# A nanobody against archaeal ribonuclease P protein component 2

Target sequence: MKDKPLPKSLREKKRYIAFQAYGQGIDQKAIGKAIYTSAGRLLGRLEMAKAGISIITFDEKTKKGILRVSTKYADHAKASLLFIQSIDDQETIVHSLVSSGMLKKAKAVLV

Starting nanobody: EVQLVESGGGLVQAGGSLRLSCVASGIKLGLFAAAWYRQPPGNERDWVATIGSSREISADSVKGRFTVSRDNAKNTLYLQMNSLEPEDTATYYCWDVSRIIWGQGTLVTVSS

Structure prediction before any mutation:
């Protein structure tokens, strides 16, 4: 069920953003906290609730992952990745790779 | 007002080179990461390259061919594109993270 592509109408409401991190010692908890903290600073609490950012997966070896976000806030989510400057005092760069309404398409870039 | 203006696109033969520029006004580039994205015809925007405070990172598909740089004195981000391929045909956008804005884009067409 979770691996099926979203229906066309639902894809237009949600975006899956594949992302890549560069840095030392980044685990899923650390990247999740960094993304939520950065998005919260950019959006504030009210808009953050509307954005509905969720980390779907993160591979600690490749440092690639997928987040899901409301379509209206997709560009804000992408910007929040680039705002991340460090994780655990280590310089970090995070950026989006692709965005898609289809989880399958976003997962394709993780290999 | 804050604006990003891309230029330097055009028609080029495969194997050729172009340098794209993105001039910012109303905002100073260089405080955070800045990036180039591209949107091939009929497709979604894809990441091309990012320049941060100390690192430049580019997509595997363009690594070794494209170089991102910036000139803080001119408030300008650059993308040097070498060894262009037809698959590089796209509208290229710069993006400044601090203002969450896109430029209008500059079209690059690579013919064989």
């Amino acid at each position: 069920m979770k691996d099926k592509p979203l229906p066309k109408s639902l894809r237009e409401k949600k975006r899956y953003i594949a992302f890549q991190a560069y840095g030392q010692g980044i685990d899923q908890k650390a990247i999740g906290k960094a993304i939520y903290t950065s998005a919260g600073r950019l959006l504030g609490r009210l808009e953050m609730a509307k954005a509905g950012i969720s980390i779907i997966t993160f591979d600690e070896k490749t440092k690639k992952g997928i987040l899901r976000v409301s379509t209206k806030y997709a560009d804000h989510a992408k910007a929040s990745l680039l705002f991340i400057q460090s994780i655990d005092d280590q310089e970090t760069i995070v950026h989006s790779l692709v965005s898609s309404g289809m989880l399958k398409k976003a997962k394709a870039v993780l290999v | 007002e804050v604006q990003l203006v891309e230029s330097g696109g055009g028609l080029v033969q495969a194997g050729g080179s172009l340098r794209l520029s993105c001039v910012a006004s109303g905002i100073k580039l260089g405080l955070f990461a800045a990036a180039w994205y591209r949107q091939p015809p009929g497709n979604e925007r894809d990441w091309v390259a990012t320049i941060g405070s100390s690192r430049e990172i580019s997509a595997d598909s363009v690594k070794g061919r494209f170089t991102v740089s910036r000139d803080n004195a001119k408030n300008t981000l650059y993308l040097q594109m070498n060894s262009l391929e037809p698959e590089d045909t796209a509208t290229y956008y710069c993006w400044d993270v601090s203002r969450i804005i896109w430029g209008q884009g500059t079209l690059v067409t690579v013919s064989s």

The site on the target, ribonuclease P protein component 2, combined a largely hydrophobic helical surface (L42, A79, L82 and F83, bordered by D75 and K78) with neighboring strands (Y22, I93, H95 and S96). Numbering ran sequentially along each chain, without an antibody scheme. All structures and binding outcomes here came from computational prediction rather than measurement.

At the start, the nanobody's CDR3 residues W95, V97 and I100 covered the helical surface, helped by F32 and A33 of CDR1. In CDR2, R55 and I57 lay against target Y22, and S54 hydrogen-bonded to target E91. From the framework, Y37 hydrogen-bonded to target S96, and E44 formed a salt bridge with target R15. Each step mutated the template, the best design up to that point, and was compared with it.

## Step 1: S98→T and I100→K

This CDR3 variant was a much poorer predicted binder, with no reliable pose. I100 had rested among target L42, D75, H76 and A79, while S98 only grazed target F83. Lysine may have brought charge too close to hydrophobic surface, although threonine's contribution could not be separated.

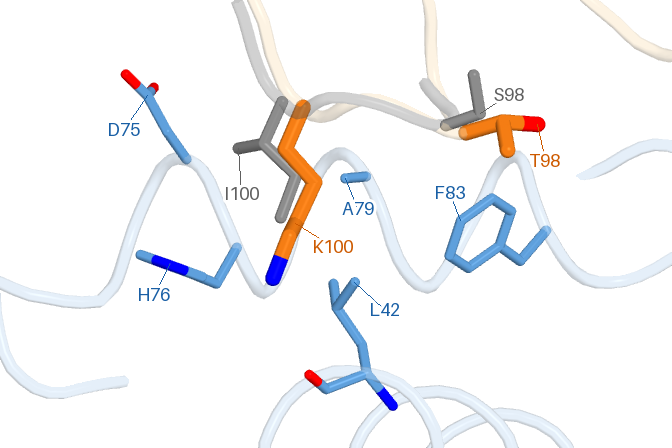
I100→K and S98→T overlaid on the template's pose near target L42, D75 and F83, with old side chains gray, new ones orange and target residues blue. In every panel, a dashed line is a polar contact in that particular model; the text follows the consensus of the predictions, so the two can differ.

## Step 2: F32→M and I57→F

The modelled interface deteriorated severely, and the nanobody could not be placed with confidence. CDR1 gave up a ring that had lain against target F83 and Q85, while CDR2 acquired a bulkier side chain beside target Y22. Either could have spoiled the fit.

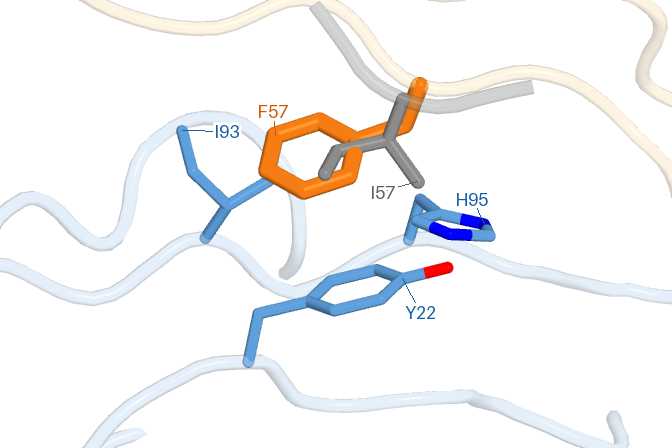
I57→F beside target Y22, I93 and H95.

## Step 3: F32→H, G52→S, I57→V and V97→P

The result was a better predicted binder and became the template. In CDR2, S52 reached target I93 where glycine had made no lasting contact, V57 stayed against target Y22, and the unchanged T50 gained a hydrogen bond to target H95. H32 retained target F83 but not Q85. P97 kept valine's hold on target A79, L82 and F83, and may have stiffened CDR3. No single mutation could be credited.

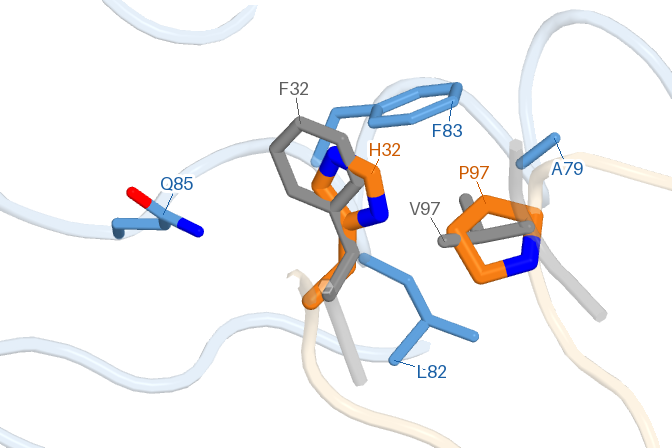
V97→P and F32→H with target A79, L82, F83 and Q85.

## Step 4: H32→M, A33→V, W95→D and P97→V

The modelled interface deteriorated greatly. The nanobody shifted, leaving M32 and D95 without stable contacts and moving V33 and V97 against target H95. The framework links to target S96 and R15 vanished, as did the hydrogen bond from L31's backbone to target Q85. Placing a carboxylate where tryptophan had touched the target's acidic D75 and nonpolar L82 was a plausible cause.

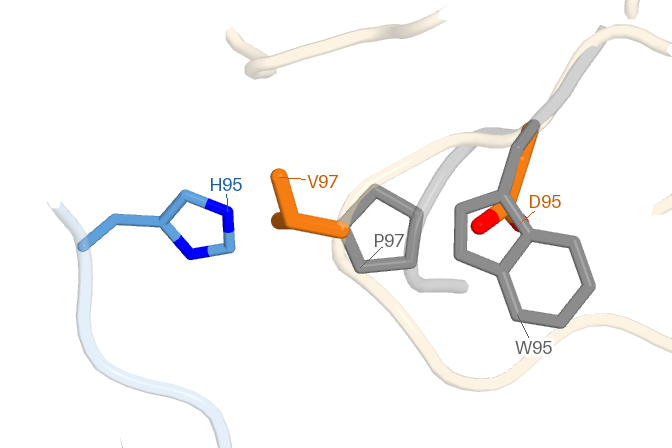
P97→V and W95→D near target H95, with the template overlaid on the variant's pose.

## Step 5: H32→N, S52→L, P97→G and S98→E

These mutations gave a far poorer predicted binder that lacked a credible pose. Nanobody H32, P97 and S98 had all bordered target F83. Removing two rings and adding a charge probably left that aromatic residue badly matched, while leucine added bulk beside target I93.

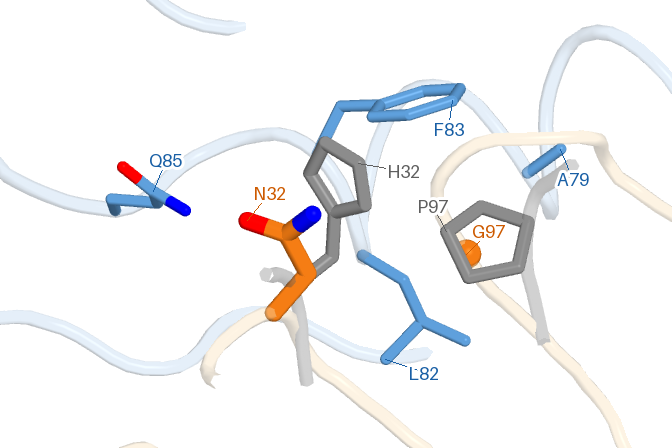
P97→G and H32→N overlaid on the template's pose near target L82, F83 and Q85.

## Step 6: A33→G, S52→T, R55→I and V57→I

The modelled interface deteriorated sharply, with no dependable placement. Nanobody S52 and R55 had flanked target I93, with V57 against target Y22. Branched replacements may have crowded CDR2, though isoleucine at 57 had been accommodated at the start. Glycine also removed A33's faint contact with target L82.

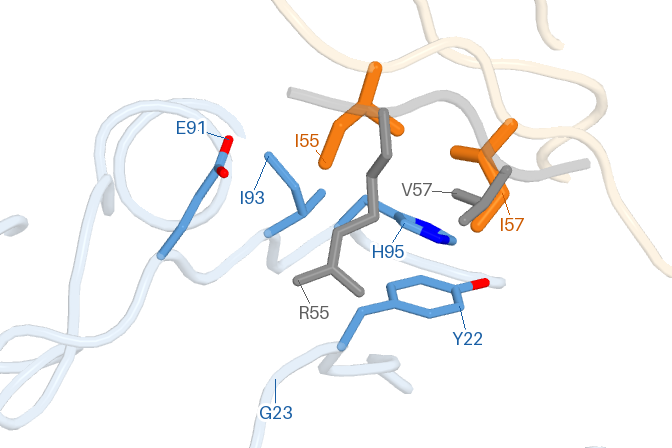
R55→I and V57→I near target Y22, E91 and I93.

## Step 7: L31→M, S52→K, P97→S and I100→M

Binding was predicted to be much poorer, and no convincing pose emerged. L31 had bonded to target Q85 through its backbone, which methionine could in principle preserve. Likelier liabilities were the long lysine beside target I93 and the reshaping of CDR3 where it had met target D75, H76 and F83.

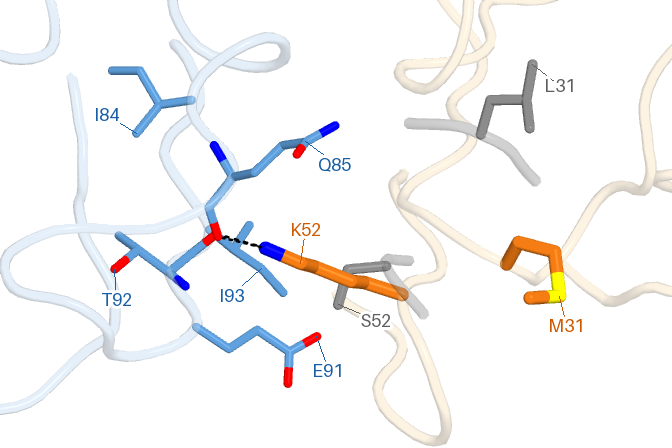
S52→K and L31→M near target Q85, E91 and I93.

## Step 8: L31→M, R55→G and P97→R

This was a far poorer predicted binder, with its position unresolved. Glycine removed the side chain that had leaned on target I93. Arginine put a long, charged group where compact proline had fitted against target A79, L82 and F83, probably a mismatch in both size and polarity.

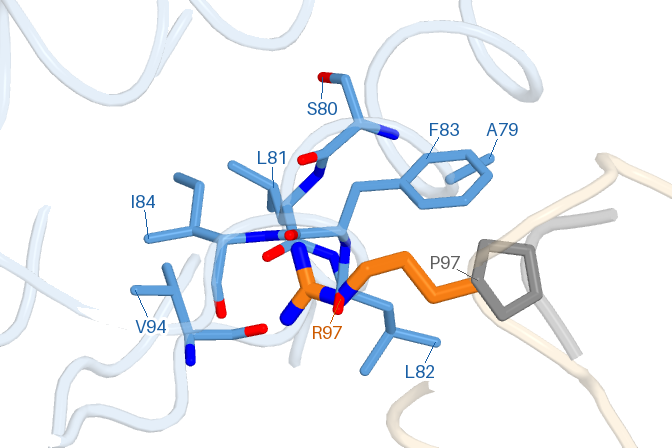
P97→R overlaid on the template's pose among target A79, L82 and F83.

## Step 9: P97→S, S98→N and I100→Q

The modelled interface deteriorated badly, leaving no trustworthy pose. Nanobody P97 had covered target A79, L82 and F83, and I100 had touched target D75 and H76. Making both polar at once may have removed too much hydrophobic contact from CDR3, without showing that either was unacceptable alone.

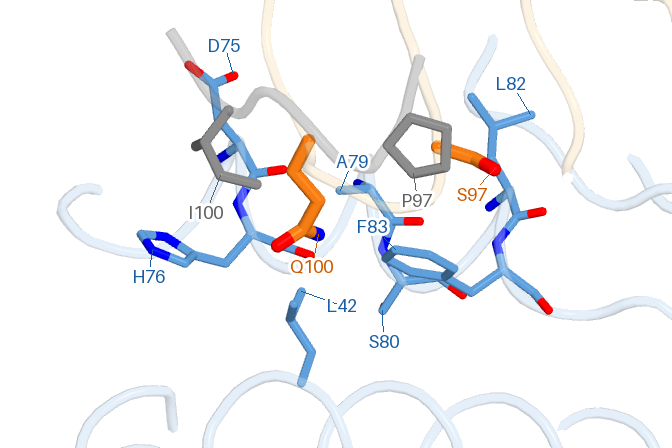
I100→Q and P97→S overlaid on the template's pose near target L42, A79 and F83.

## Step 10: L31→N and S52→L

The pair made a poorer predicted binder. L52 spread over target Q85, E91 and I93, but N31 lost the backbone hydrogen bond to Q85. Bonds from nanobody W47, T50 and S54 to target L97, H95 and E91, respectively, also disappeared. The extra packing seemed to come at the expense of the close alignment that hydrogen bonds require.

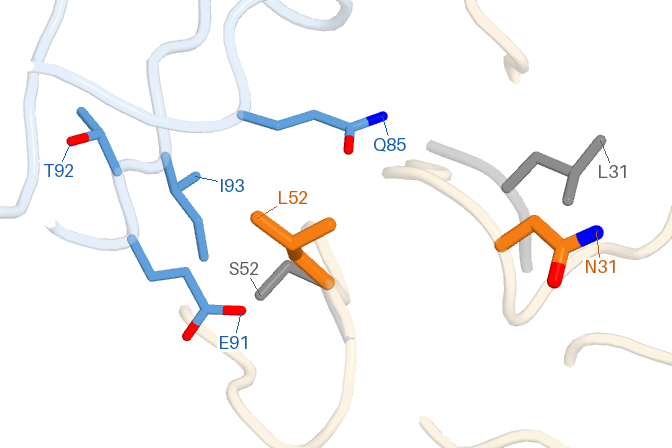
S52→L and L31→N with target Q85, E91 and I93.

## Step 11: H32→L, W95→R and S98→Y

The modelled interface deteriorated markedly. R95 did hydrogen-bond to the backbone of target D75 while still touching L82, and Y98 settled against target F83. However, L32 no longer reached F83, P97 lost target A79, and T50 exchanged its bond to target H95 for contact with I93. The new interactions apparently did not repay these losses.

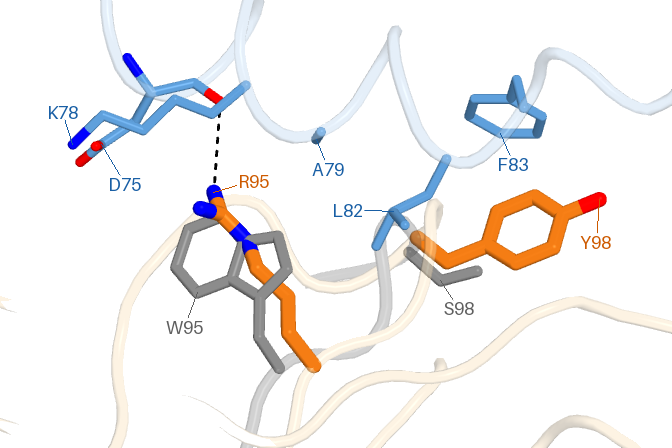
W95→R and S98→Y near target D75, L82 and F83.

## Step 12: S53→K, D96→E and I100→Q

The modelled interface improved, and this variant became the template. Position 100 moved from target D75 and H76 to L42, H76 and A79, suggesting that glutamine's methylene groups could supply packing while its amide remained available to polar partners. Unlike in step 9, P97 and S98 were intact. Neither 53 nor 96 contacted the target consistently before or after, though indirect effects remained possible.

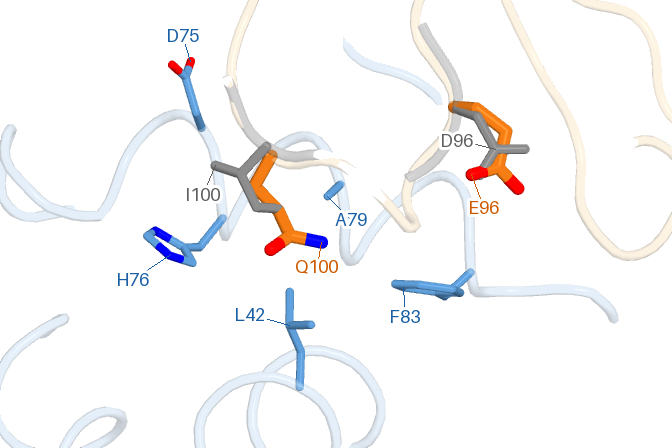
I100→Q and D96→E near target L42, H76 and A79.

## Step 13: H32→F and W95→T

This variant was a better predicted binder and was carried forward. The nanobody adopted a new pose. T95 met target F83 in place of tryptophan's D75, A79 and L82, and the restored F32 lay against target Q85 rather than F83. Nanobody Y37 traded its bonds to target S96 for packing on L82, and L31 lost its bond to target Q85. Framework E44 gained a salt bridge with target K78, despite approaching the like-charged D75.

A small, uncharged residue at 95 may have allowed this reseating, although the two mutations were not tested separately.

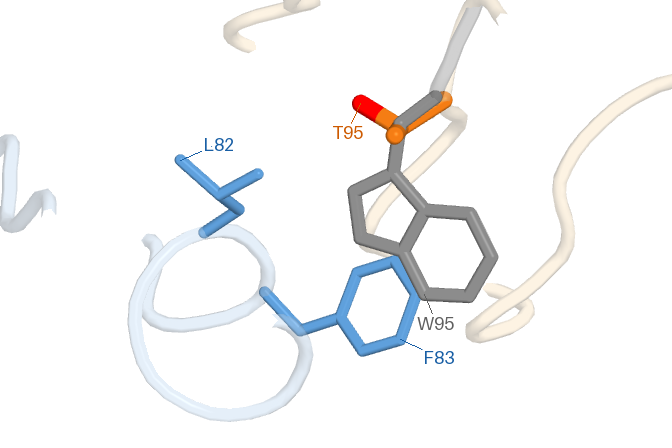
W95→T beside target L82 and F83, with the previous template overlaid on the variant's pose.

## Step 14: T50→V, T95→D, P97→V and S98→T

The modelled interface deteriorated drastically, and no pose was well supported. Nanobody T50 had touched target I93, T95 and P97 had shared target F83, and the backbone of S98 had bonded to target R41. As in step 4, aspartate at 95 was a suspect, here bringing charge against an aromatic ring, but it again came with P97→V.

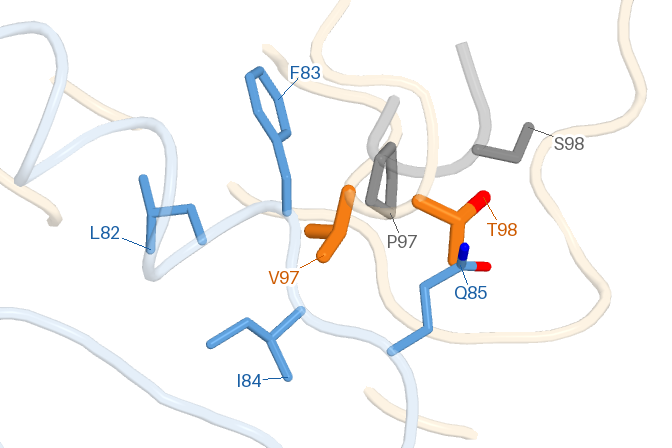
P97→V and S98→T overlaid on the template's pose near target F83 and Q85.

## Step 15: P97→S and S98→N

The double mutant was a much poorer predicted binder. S97 kept target F83 and bonded to Q85 through its backbone, but N98 lost the hydrogen bond to target R41. Farther away, nanobody F32, R45 and K53 lost their holds on target Q85, D75 and E91, respectively, suggesting that a local CDR3 change had loosened the wider interface.

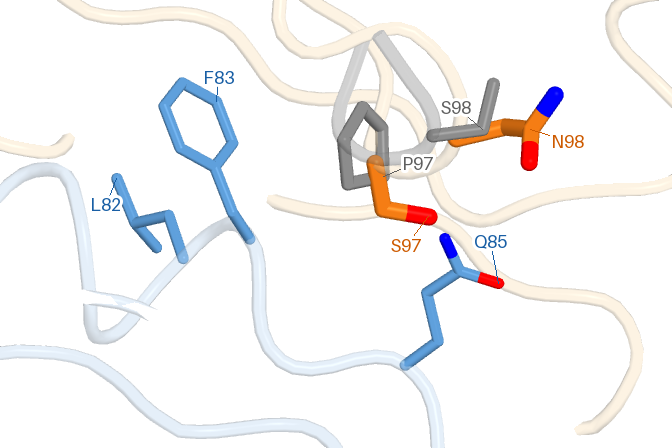
P97→S and S98→N with target L82, F83 and Q85.

## Step 16: A33→S, P97→S and S98→N

Predicted binding was essentially unchanged, and the template was retained. N98 preserved the backbone bond to target R41 and added a hydrogen bond to Q85. S97 stayed on target F83, though Y37 lost target L82. Only A33→S distinguished this variant from step 15, so it appeared to offset the other two mutations. Its faint new contacts with target L82 and I84 did not explain how.

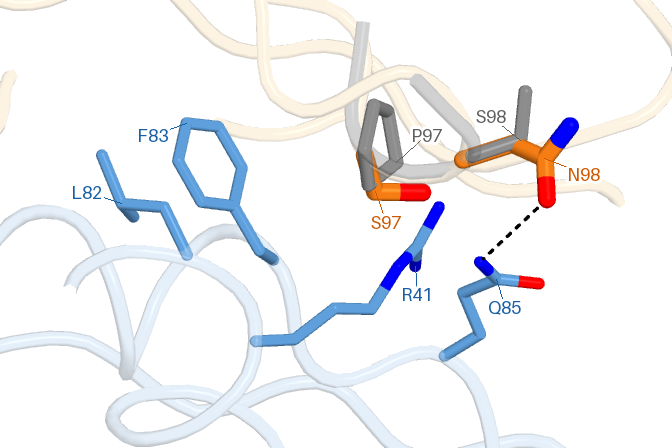
P97→S and S98→N with target R41, F83 and Q85.

## Step 17: S52→K, V57→Y and Q100→Y

These larger side chains produced a far poorer predicted binder with no reliable placement. Nanobody S52 had hydrogen-bonded to target E91, and V57 had fitted against target Y22 and I93. Q100 had bonded to target S38 and the backbones of S38 and L42, while packing on R41, L42 and F83. Tyrosine probably could not reproduce that amide network, and CDR2 may also have been crowded.

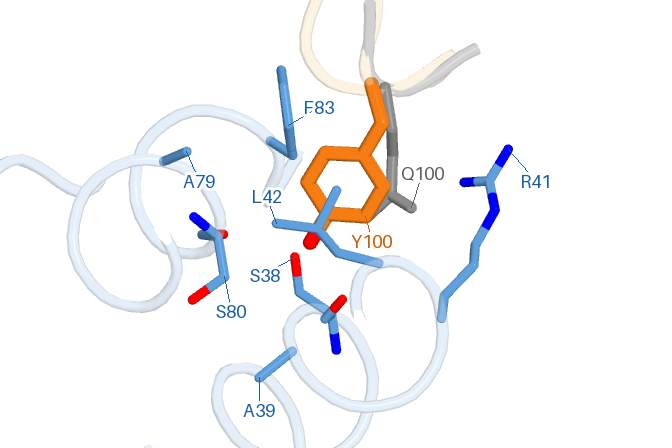
Q100→Y overlaid on the template's pose among target S38, R41, L42 and F83.

## Step 18: P97→S and R99→Y

The modelled interface deteriorated substantially. S97 retained target F83 but not Q85, and Y99 lost arginine's marginal contact with target R41. The unchanged Q100 forfeited its hydrogen bonds to target S38 and L42, suggesting that its placement depended on the preceding CDR3 residues.

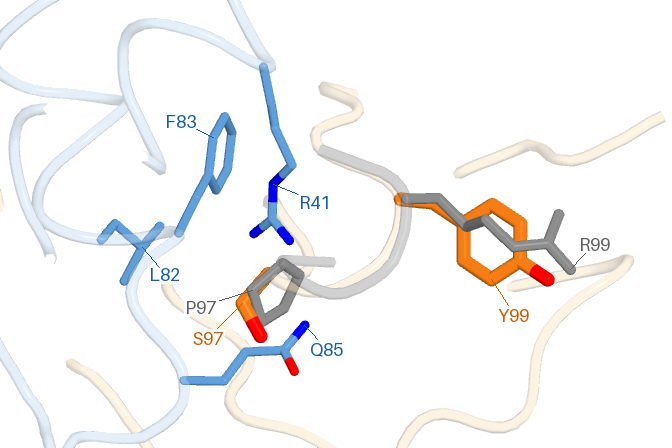
P97→S and R99→Y near target R41, F83 and Q85.

## What the target favored

The best design came from step 13. It was a far better predicted binder than the start, with a confidently modelled interface, and carried G52→S, S53→K, I57→V, W95→T, D96→E, V97→P and I100→Q.

Final nanobody: EVQLVESGGGLVQAGGSLRLSCVASGIKLGLFAAAWYRQPPGNERDWVATISKSREVSADSVKGRFTVSRDNAKNTLYLQMNSLEPEDTATYYCTEPSRQIWGQGTLVTVSS

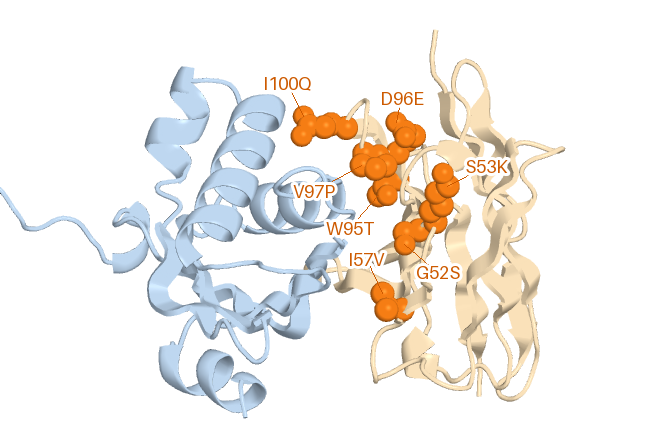
The final complex, with the target pale blue, the nanobody pale orange and side chains differing from the start as orange spheres.

The predictions favored compact, uncharged residues against target F83, supplied by nanobody T95 and P97, with the backbone of S98 bonded to target R41. At 100 they favored glutamine, which combined packing with hydrogen bonds to target S38 and L42. F32 covered target Q85. The framework contributed aromatic packing, with Y37 and W47 on target L82 and W102 on L42 and F83, plus an acidic E44 paired with target R15 and K78.

In CDR2, the preferred arrangement placed small serines at 52 and 54 to hydrogen-bond with target E91, and R55 and V57 against target Y22 and I93.

The predictions disfavored variants with bulky residues at 52, aromatics at 57, charge at 95 or 97, or lysine or tyrosine at 100. Serine at 97 was tolerated only alongside S33 and N98. Because mutations always came in groups, these preferences were best read as applying to combinations in a particular pose.